Mutating a minibinder against a GIY-YIG catalytic domain-containing protein

The target was a GIY-YIG catalytic domain-containing protein from Micrococcales, possibly a single domain of it.

Target sequence: MSLLDDSSFRPAGEIDAIVPNEFGVYAIRLRRGAGFPEPFQSLLAARVTRLLYIGQAEKQTLPKRLLGNELRARGNGTFLRSIGAVLGYRPVFGAMAGRARVQNYRFAPADRAAIVAWMNVNLEVSWSVLSQPTVHETEVALIREHTPLLNLQDNPRALPELEALRLECRAIAAGVSGS

Starting binder sequence: MLEGADPIELVVFPIPPAEPGGPYAVLVSLRGRRGSRDREYELSSAREVLRLLRRLVREARRRRIRAVYFIRTPRGLERVSEEELFERVRRLMR

Backbone model:
Amino acid sequence: MSLLDDSSFRPAGEIDAIVPNEFGVYAIRLRRGAGFPEPFQSLLAARVTRLLYIGQAEKQTLPKRLLGNELRARGNGTFLRSIGAVLGYRPVFGAMAGRARVQNYRFAPADRAAIVAWMNVNLEVSWSVLSQPTVHETEVALIREHTPLLNLQDNPRALPELEALRLECRAIAAGVSGS
Amino acid sequence: MLEGADPIELVVFPIPPAEPGGPYAVLVSLRGRRGSRDREYELSSAREVLRLLRRLVREARRRRIRAVYFIRTPRGLERVSEEELFERVRRLMR
């Protein structure tokens, strides 16, 4: 409803006590004055908004998905892996070698802590509670309409730069390339 | 399947060896509406990299898939033209 209104966004470090145990969608944007390493600084500057990501909590609730997986790095979050790669973090070479789900790599513990600290300072977050059956279609519609910088799936303006970083991270984790 | 994926974009990202004498890698993603399919090629020489790149370019042209090329530099990830990608790889062939 008011997911993307400026008044709905709160600092990422200040929401743990108020995120409801409900299903819904969430939006993540960059705080004014914050920035990225290139090429993402220039790619962001070409946009009319600071919107980075729209996600959903459909099978798990907002505290598990938005907080646990993404903002607090306690799980395997797609946004967390993307923002970490954008900031220059890479997984440990070969950390997932021989494992079935290489795409589920995690950054080293110290790197995860640094990424969480960065997100608390530089990101703002909004959410909307939705009935569970409407969550998926709402997320897809929002991604198609607003084309967030770091969404890949369902995004007509998805960045091949982000796909390339994601490929690089998976290859490093698998022990295929890198140093 | 690549043909069943309704492809939108091919991402090609050659990675130089981590150590002198080590293998080259070429990372490839074929993005479609329903997701992407990733491949990693490990190659022993710049010549083999060029052969793979020529094959990928030819396939993308035949299927009318938009191709996007990247390299890693000291400044970070750079998007480059097809021409610049081939020039960079050719310089590795001495």

All structures and binding outcomes described here were computed, and none was tested by experiment.

1. Mutating binder alanine 18 to arginine and leucine 27 to isoleucine gave much lower predicted affinity, so the starting design remained the parent sequence. In a binder loop, Arg18 reached target Phe93 and Gly178. On the second strand, Leu27 had rested against target Leu167, Glu168 and Ala171, whereas Ile27 lost Glu168. Isoleucine branches closer to the backbone and may have fitted this helical surface less well, although either mutation could have caused the decline.

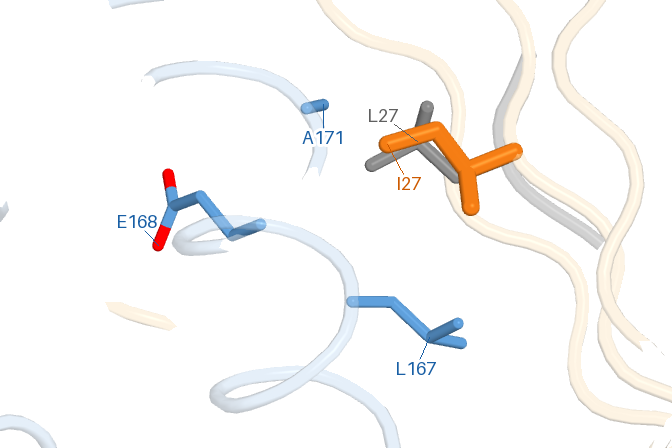
Binder leucine 27 to isoleucine beside target Leu167, Glu168 and Ala171, with the old side chain gray, the new one orange and target residues blue. Throughout, dashed lines are the polar contacts of just the one model drawn; the description keeps to bonds found in a majority of the models.

2. Changing binder serine 36 to alanine produced a variant that ranked far higher and became the parent sequence. This third-strand residue only grazed the target, at Glu163 before and at Glu163 and Arg166 afterward. Elsewhere, binder Arg31 formed a salt bridge with target Glu163, and binder Asp38 formed one with target Arg166. However, binder Arg31 also approached the like-charged Arg166, and binder Arg79 lost its bridge to target Glu161. These mixed changes did not clearly explain so large a gain.

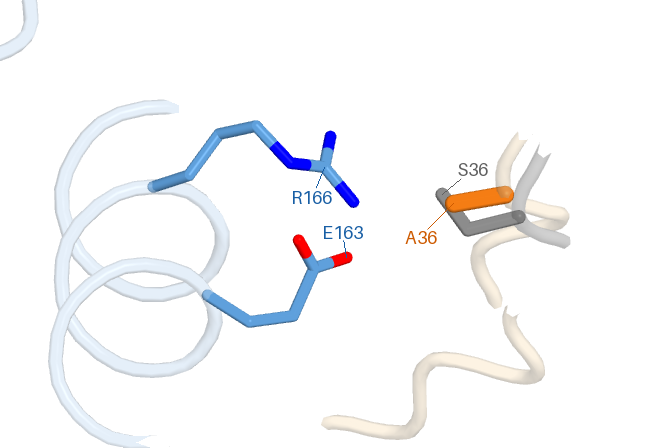
Binder serine 36 to alanine, with target Glu163 and Arg166.

3. With binder phenylalanine 13 changed to valine and glutamate 40 to alanine, the design was predicted to bind more tightly, and both mutations were carried forward. On the first strand, Phe13 had lain against target Ala164 and Glu168, while Val13 only skimmed Ala164 and Leu167. Ala40 kept the contact with target Val176 but gave up a salt bridge to Arg170. Binder Leu77 gained contact with target Glu168, the bridge from binder Arg79 returned, and the two bridges gained in variant 2 disappeared. Smaller side chains may have let the sheet settle differently, but neither mutation was tested alone.

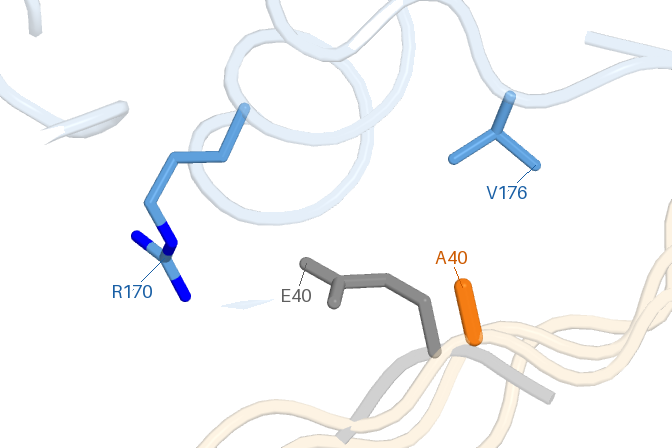
Binder glutamate 40 to alanine, with target Arg170 and Val176.

4. Mutating binder valine 28 to isoleucine left predicted affinity about the same, and the parent sequence was kept. Both side chains, on the second strand, made only marginal contact with target Leu167. The extra methylene group apparently added little to the interface.

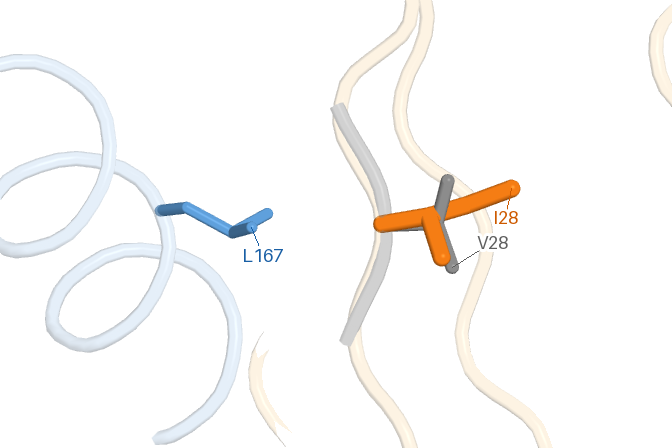
Binder valine 28 to isoleucine, with target Leu167.

5. The variant combining binder arginine 31 to proline with arginine 72 to isoleucine scored far below the parent sequence and was discarded. It could not be placed reliably on the target. Arg31 had lightly touched target Leu152, Ala158 and Glu163, while Arg72, on the fourth strand, had formed a salt bridge with target Glu168 despite lying near Arg90. Isoleucine cannot form that bridge, and proline removes a backbone hydrogen-bond donor from the second strand. Either loss could have mattered.

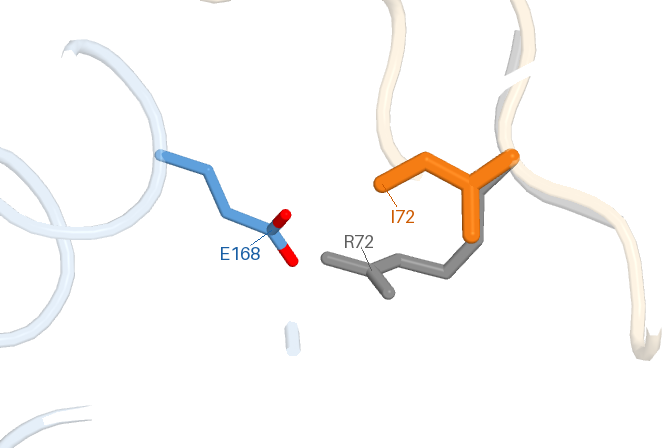
Binder arginine 72 to isoleucine, with target Glu168.

6. Changing binder valine 11 to alanine and isoleucine 15 to leucine made predicted binding much weaker, and neither mutation was retained. Val11 had nestled against target Pro160, Glu163 and Ala164, but Ala11 made no consistent contact. Farther along the first strand, Leu15 gained firmer contact with target Ser179, while binder Glu42 lost contact with target Ser177. The missing nonpolar bulk at position 11 was the likelier cause, though the pairing left this unproven.

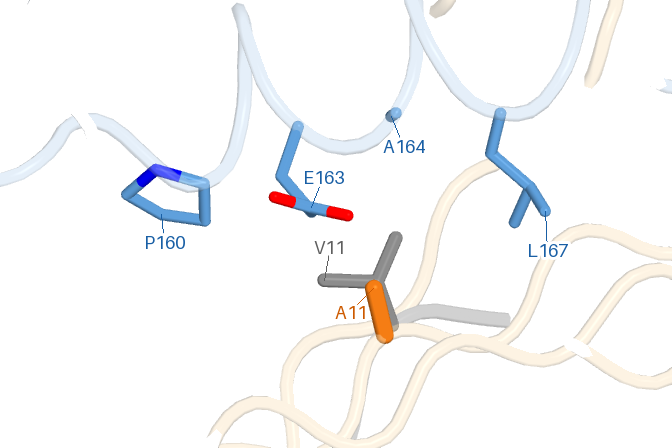
Binder valine 11 to alanine, with target Pro160, Glu163, Ala164 and Leu167.

7. Reverting binder alanine 36 to serine gave a variant that ranked about level with the parent sequence, so alanine stayed. Like alanine, serine brushed target Glu163; it also grazed Arg170, and binder Arg31 moved against target Glu163. The large advantage seen in variant 2 therefore seemed to depend on the surrounding sequence, which had since changed at positions 13 and 40.

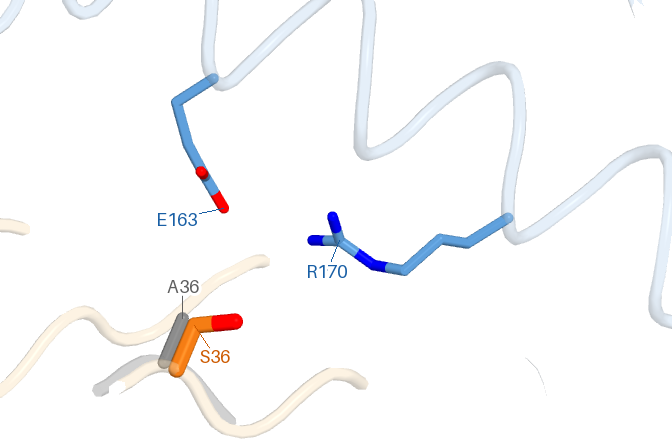
Binder alanine 36 to serine, with target Glu163 and Arg170.

8. Predicted affinity was lower when binder arginine 72 was mutated to asparagine, and the parent sequence stood. The short, neutral side chain hardly reached target Glu168, so the salt bridge was lost. That bridge was evidently worth more than relief from the nearby positive charge of target Arg90, even with a new hydrogen bond from binder Glu42 to target Ser177. Its loss may also have contributed to the result of variant 5.

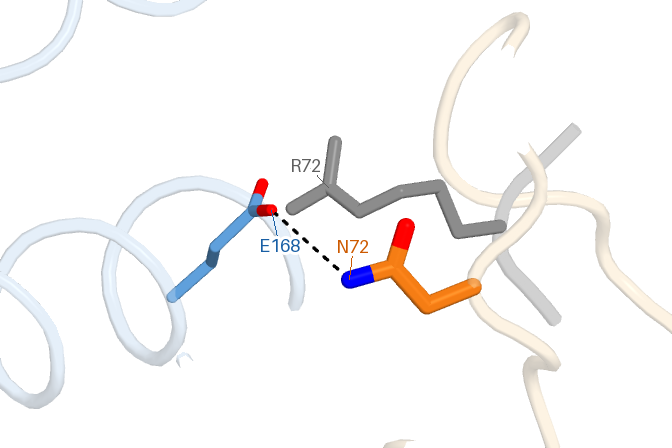
Binder arginine 72 to asparagine, with target Glu168.

9. Mutating binder arginine 31 to tyrosine ranked lower and was not carried forward. The ring exchanged arginine's light contacts with target Leu152, Ala158 and Glu163 for a glancing one with Gln153. Binder Ser29 lost its packing against target Glu163, although binder Ile15 gained contact with target Ser179. A flexible, positive side chain probably suited the surroundings of the acidic Glu163 better than a rigid ring.

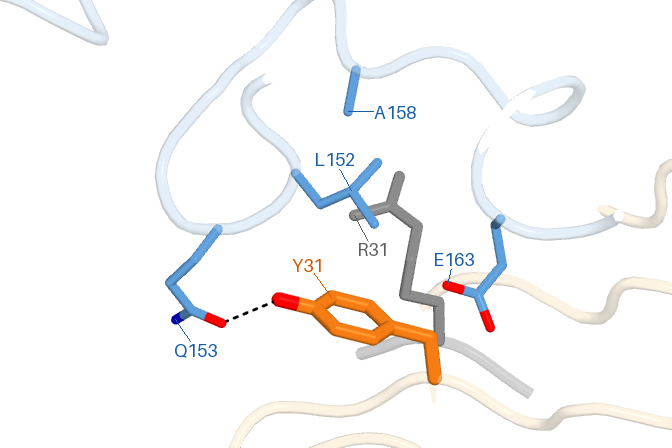
Binder arginine 31 to tyrosine, with target Leu152, Gln153, Ala158 and Glu163.

10. With binder phenylalanine 70 changed to histidine, the design was predicted to bind much more weakly, and the mutation was rejected. From the fourth strand, Phe70 had covered target Pro160, Glu161 and Ala164 at the start of the helix. The variant had no dependable binding position. Histidine is smaller and more polar, which probably made it a poor partner for the proline ring and alanine methyl group.

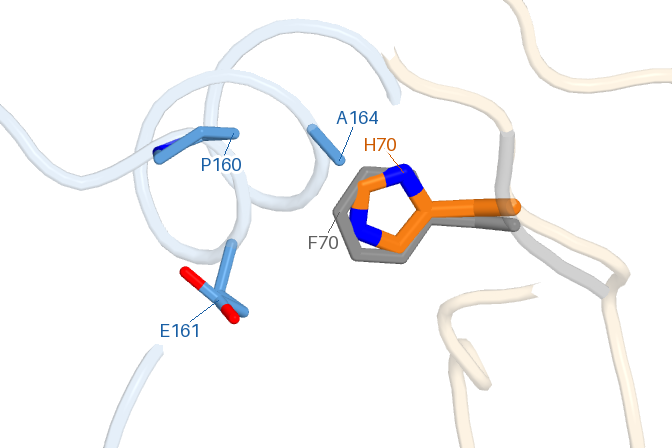
Binder phenylalanine 70 to histidine, with target Pro160, Glu161 and Ala164.

11. Binder isoleucine 15 to proline, together with aspartate 38 to glutamate, ranked far lower and left the parent sequence in place. No convincing arrangement of the complex emerged. Ile15 had only skirted target Glu168, Gly178 and Ser179, but proline could have distorted the first strand. On the third strand, Asp38 had touched target Leu167 and formed a salt bridge with Arg170, close to the like-charged Glu163. Glutamate kept the charge but extended its reach, perhaps unfavorably. The two effects could not be separated.

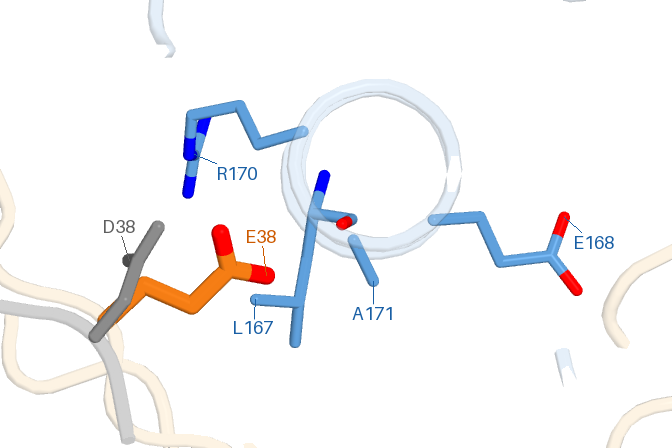
Binder aspartate 38 to glutamate, with the variant laid onto the earlier design's pose beside target Leu167, Glu168, Arg170 and Ala171.

12. The mutation of binder arginine 79 to tyrosine scored below the parent sequence and was set aside. On the fifth strand, Arg79 had formed a salt bridge with target Glu161, whereas Tyr79 made no lasting contact. In this background, charge pairing appeared more useful than an uncharged ring.

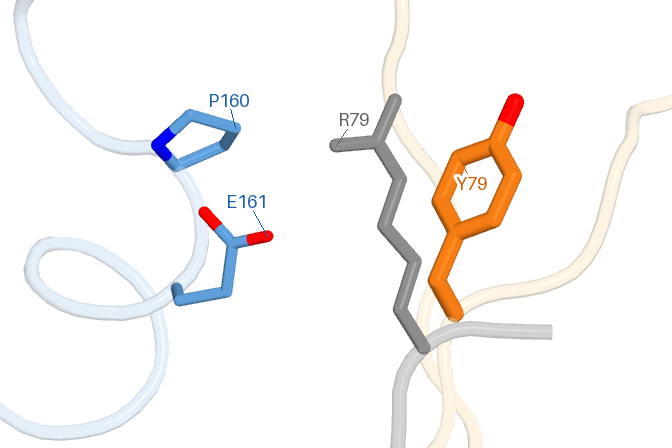
Binder arginine 79 to tyrosine, with target Pro160 and Glu161.

13. Changing binder phenylalanine 70 to alanine gave far lower predicted affinity, so phenylalanine was kept. As with histidine, the binder's placement became uncertain. A methyl group could hardly cover target Pro160, Glu161 and Ala164, suggesting that this position needed size as well as nonpolar character.

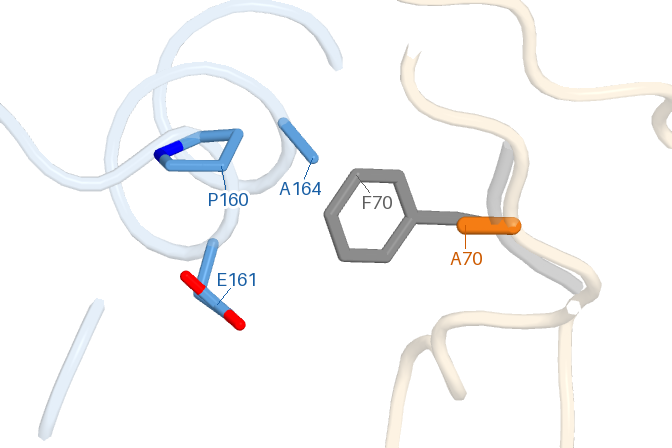
Binder phenylalanine 70 to alanine, with the variant laid onto the earlier design's pose beside target Pro160, Glu161 and Ala164.

14. The variant carrying binder proline 14 to tyrosine and valine 28 to isoleucine ranked higher and became the parent sequence. Neither residue at position 14 made persistent contact with the target, and Ile28 still only grazed target Leu167. However, binder Val13 now sat against target Ala164 and Glu168, and binder Glu42 hydrogen-bonded to target Ser177. Because Ile28 alone had made little difference, the gain pointed to Tyr14 or to the combination. Removing proline may have let the first strand lie more favorably against the helix.

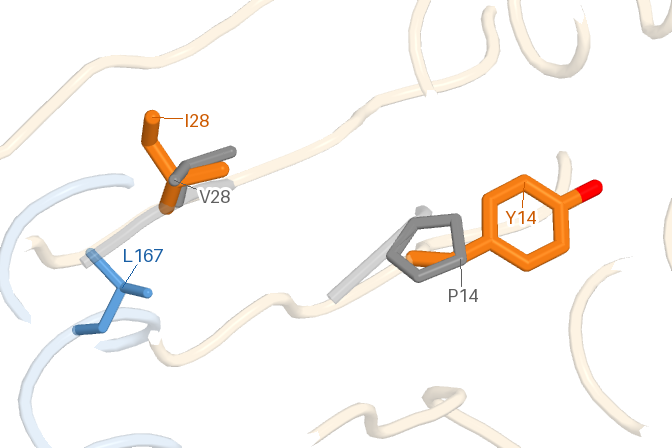
Binder valine 28 to isoleucine and proline 14 to tyrosine, with target Leu167.

15. Mutating binder alanine 40 to glycine and phenylalanine 70 to asparagine was predicted to weaken binding greatly, and the parent sequence was retained. Gly40 scarcely touched target Val176, and Asn70 kept only a faint contact with target Ala164. Binder Val11 also lost its packing against target Pro160, as did binder Ser29 against target Glu163. The result fitted the earlier replacements of Phe70, although glycine may have contributed by loosening the third strand.

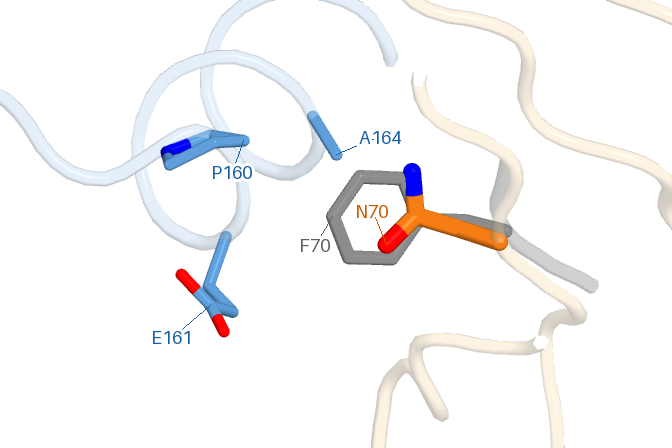
Binder phenylalanine 70 to asparagine, with target Pro160, Glu161 and Ala164.

The best design was variant 14, which ranked far above the start and had a confidently predicted interface. It carried Val13, Tyr14, Ile28, Ala36 and Ala40.

Final binder sequence: MLEGADPIELVVVYIPPAEPGGPYAVLISLRGRRGARDRAYELSSAREVLRLLRRLVREARRRRIRAVYFIRTPRGLERVSEEELFERVRRLMR

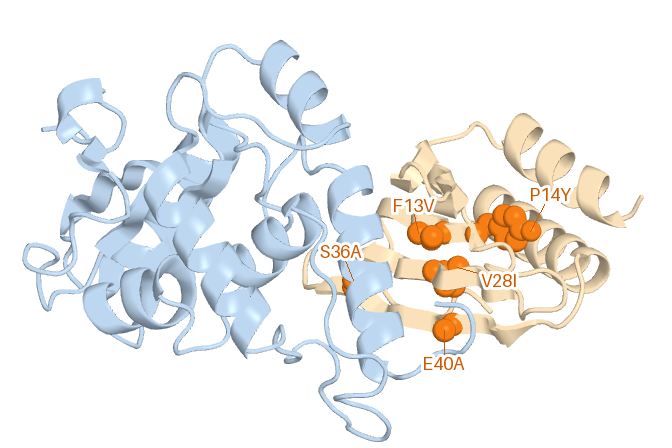
The final complex, with the target pale blue, the binder pale orange and the side chains that differ from the start shown as orange spheres.

The predictions favored a binder sheet that laid nonpolar side chains along the target helix from Pro160 to Ala171. The clearest preference was for a large hydrophobic ring at binder position 70, covering target Pro160 and Ala164. Binder Val11 and Leu27 extended this surface, although they were changed only in paired mutations, and Val68 and Leu77 added untested contacts. Small side chains sufficed at binder positions 13 and 40.

Around this core, the predictions favored binder Arg72 opposite target Glu168, Arg79 opposite Glu161 and Arg31 near Glu163. The final model also paired binder Asp38 with target Arg170, with hydrogen bonds from binder Ser29 to target Glu163 and from binder Glu42 to target Ser177. They disfavored smaller or more polar residues at position 70 and the loss of those arginines. New prolines in the binder strands also warranted caution, since both variants that introduced one ranked far lower, albeit alongside a second mutation.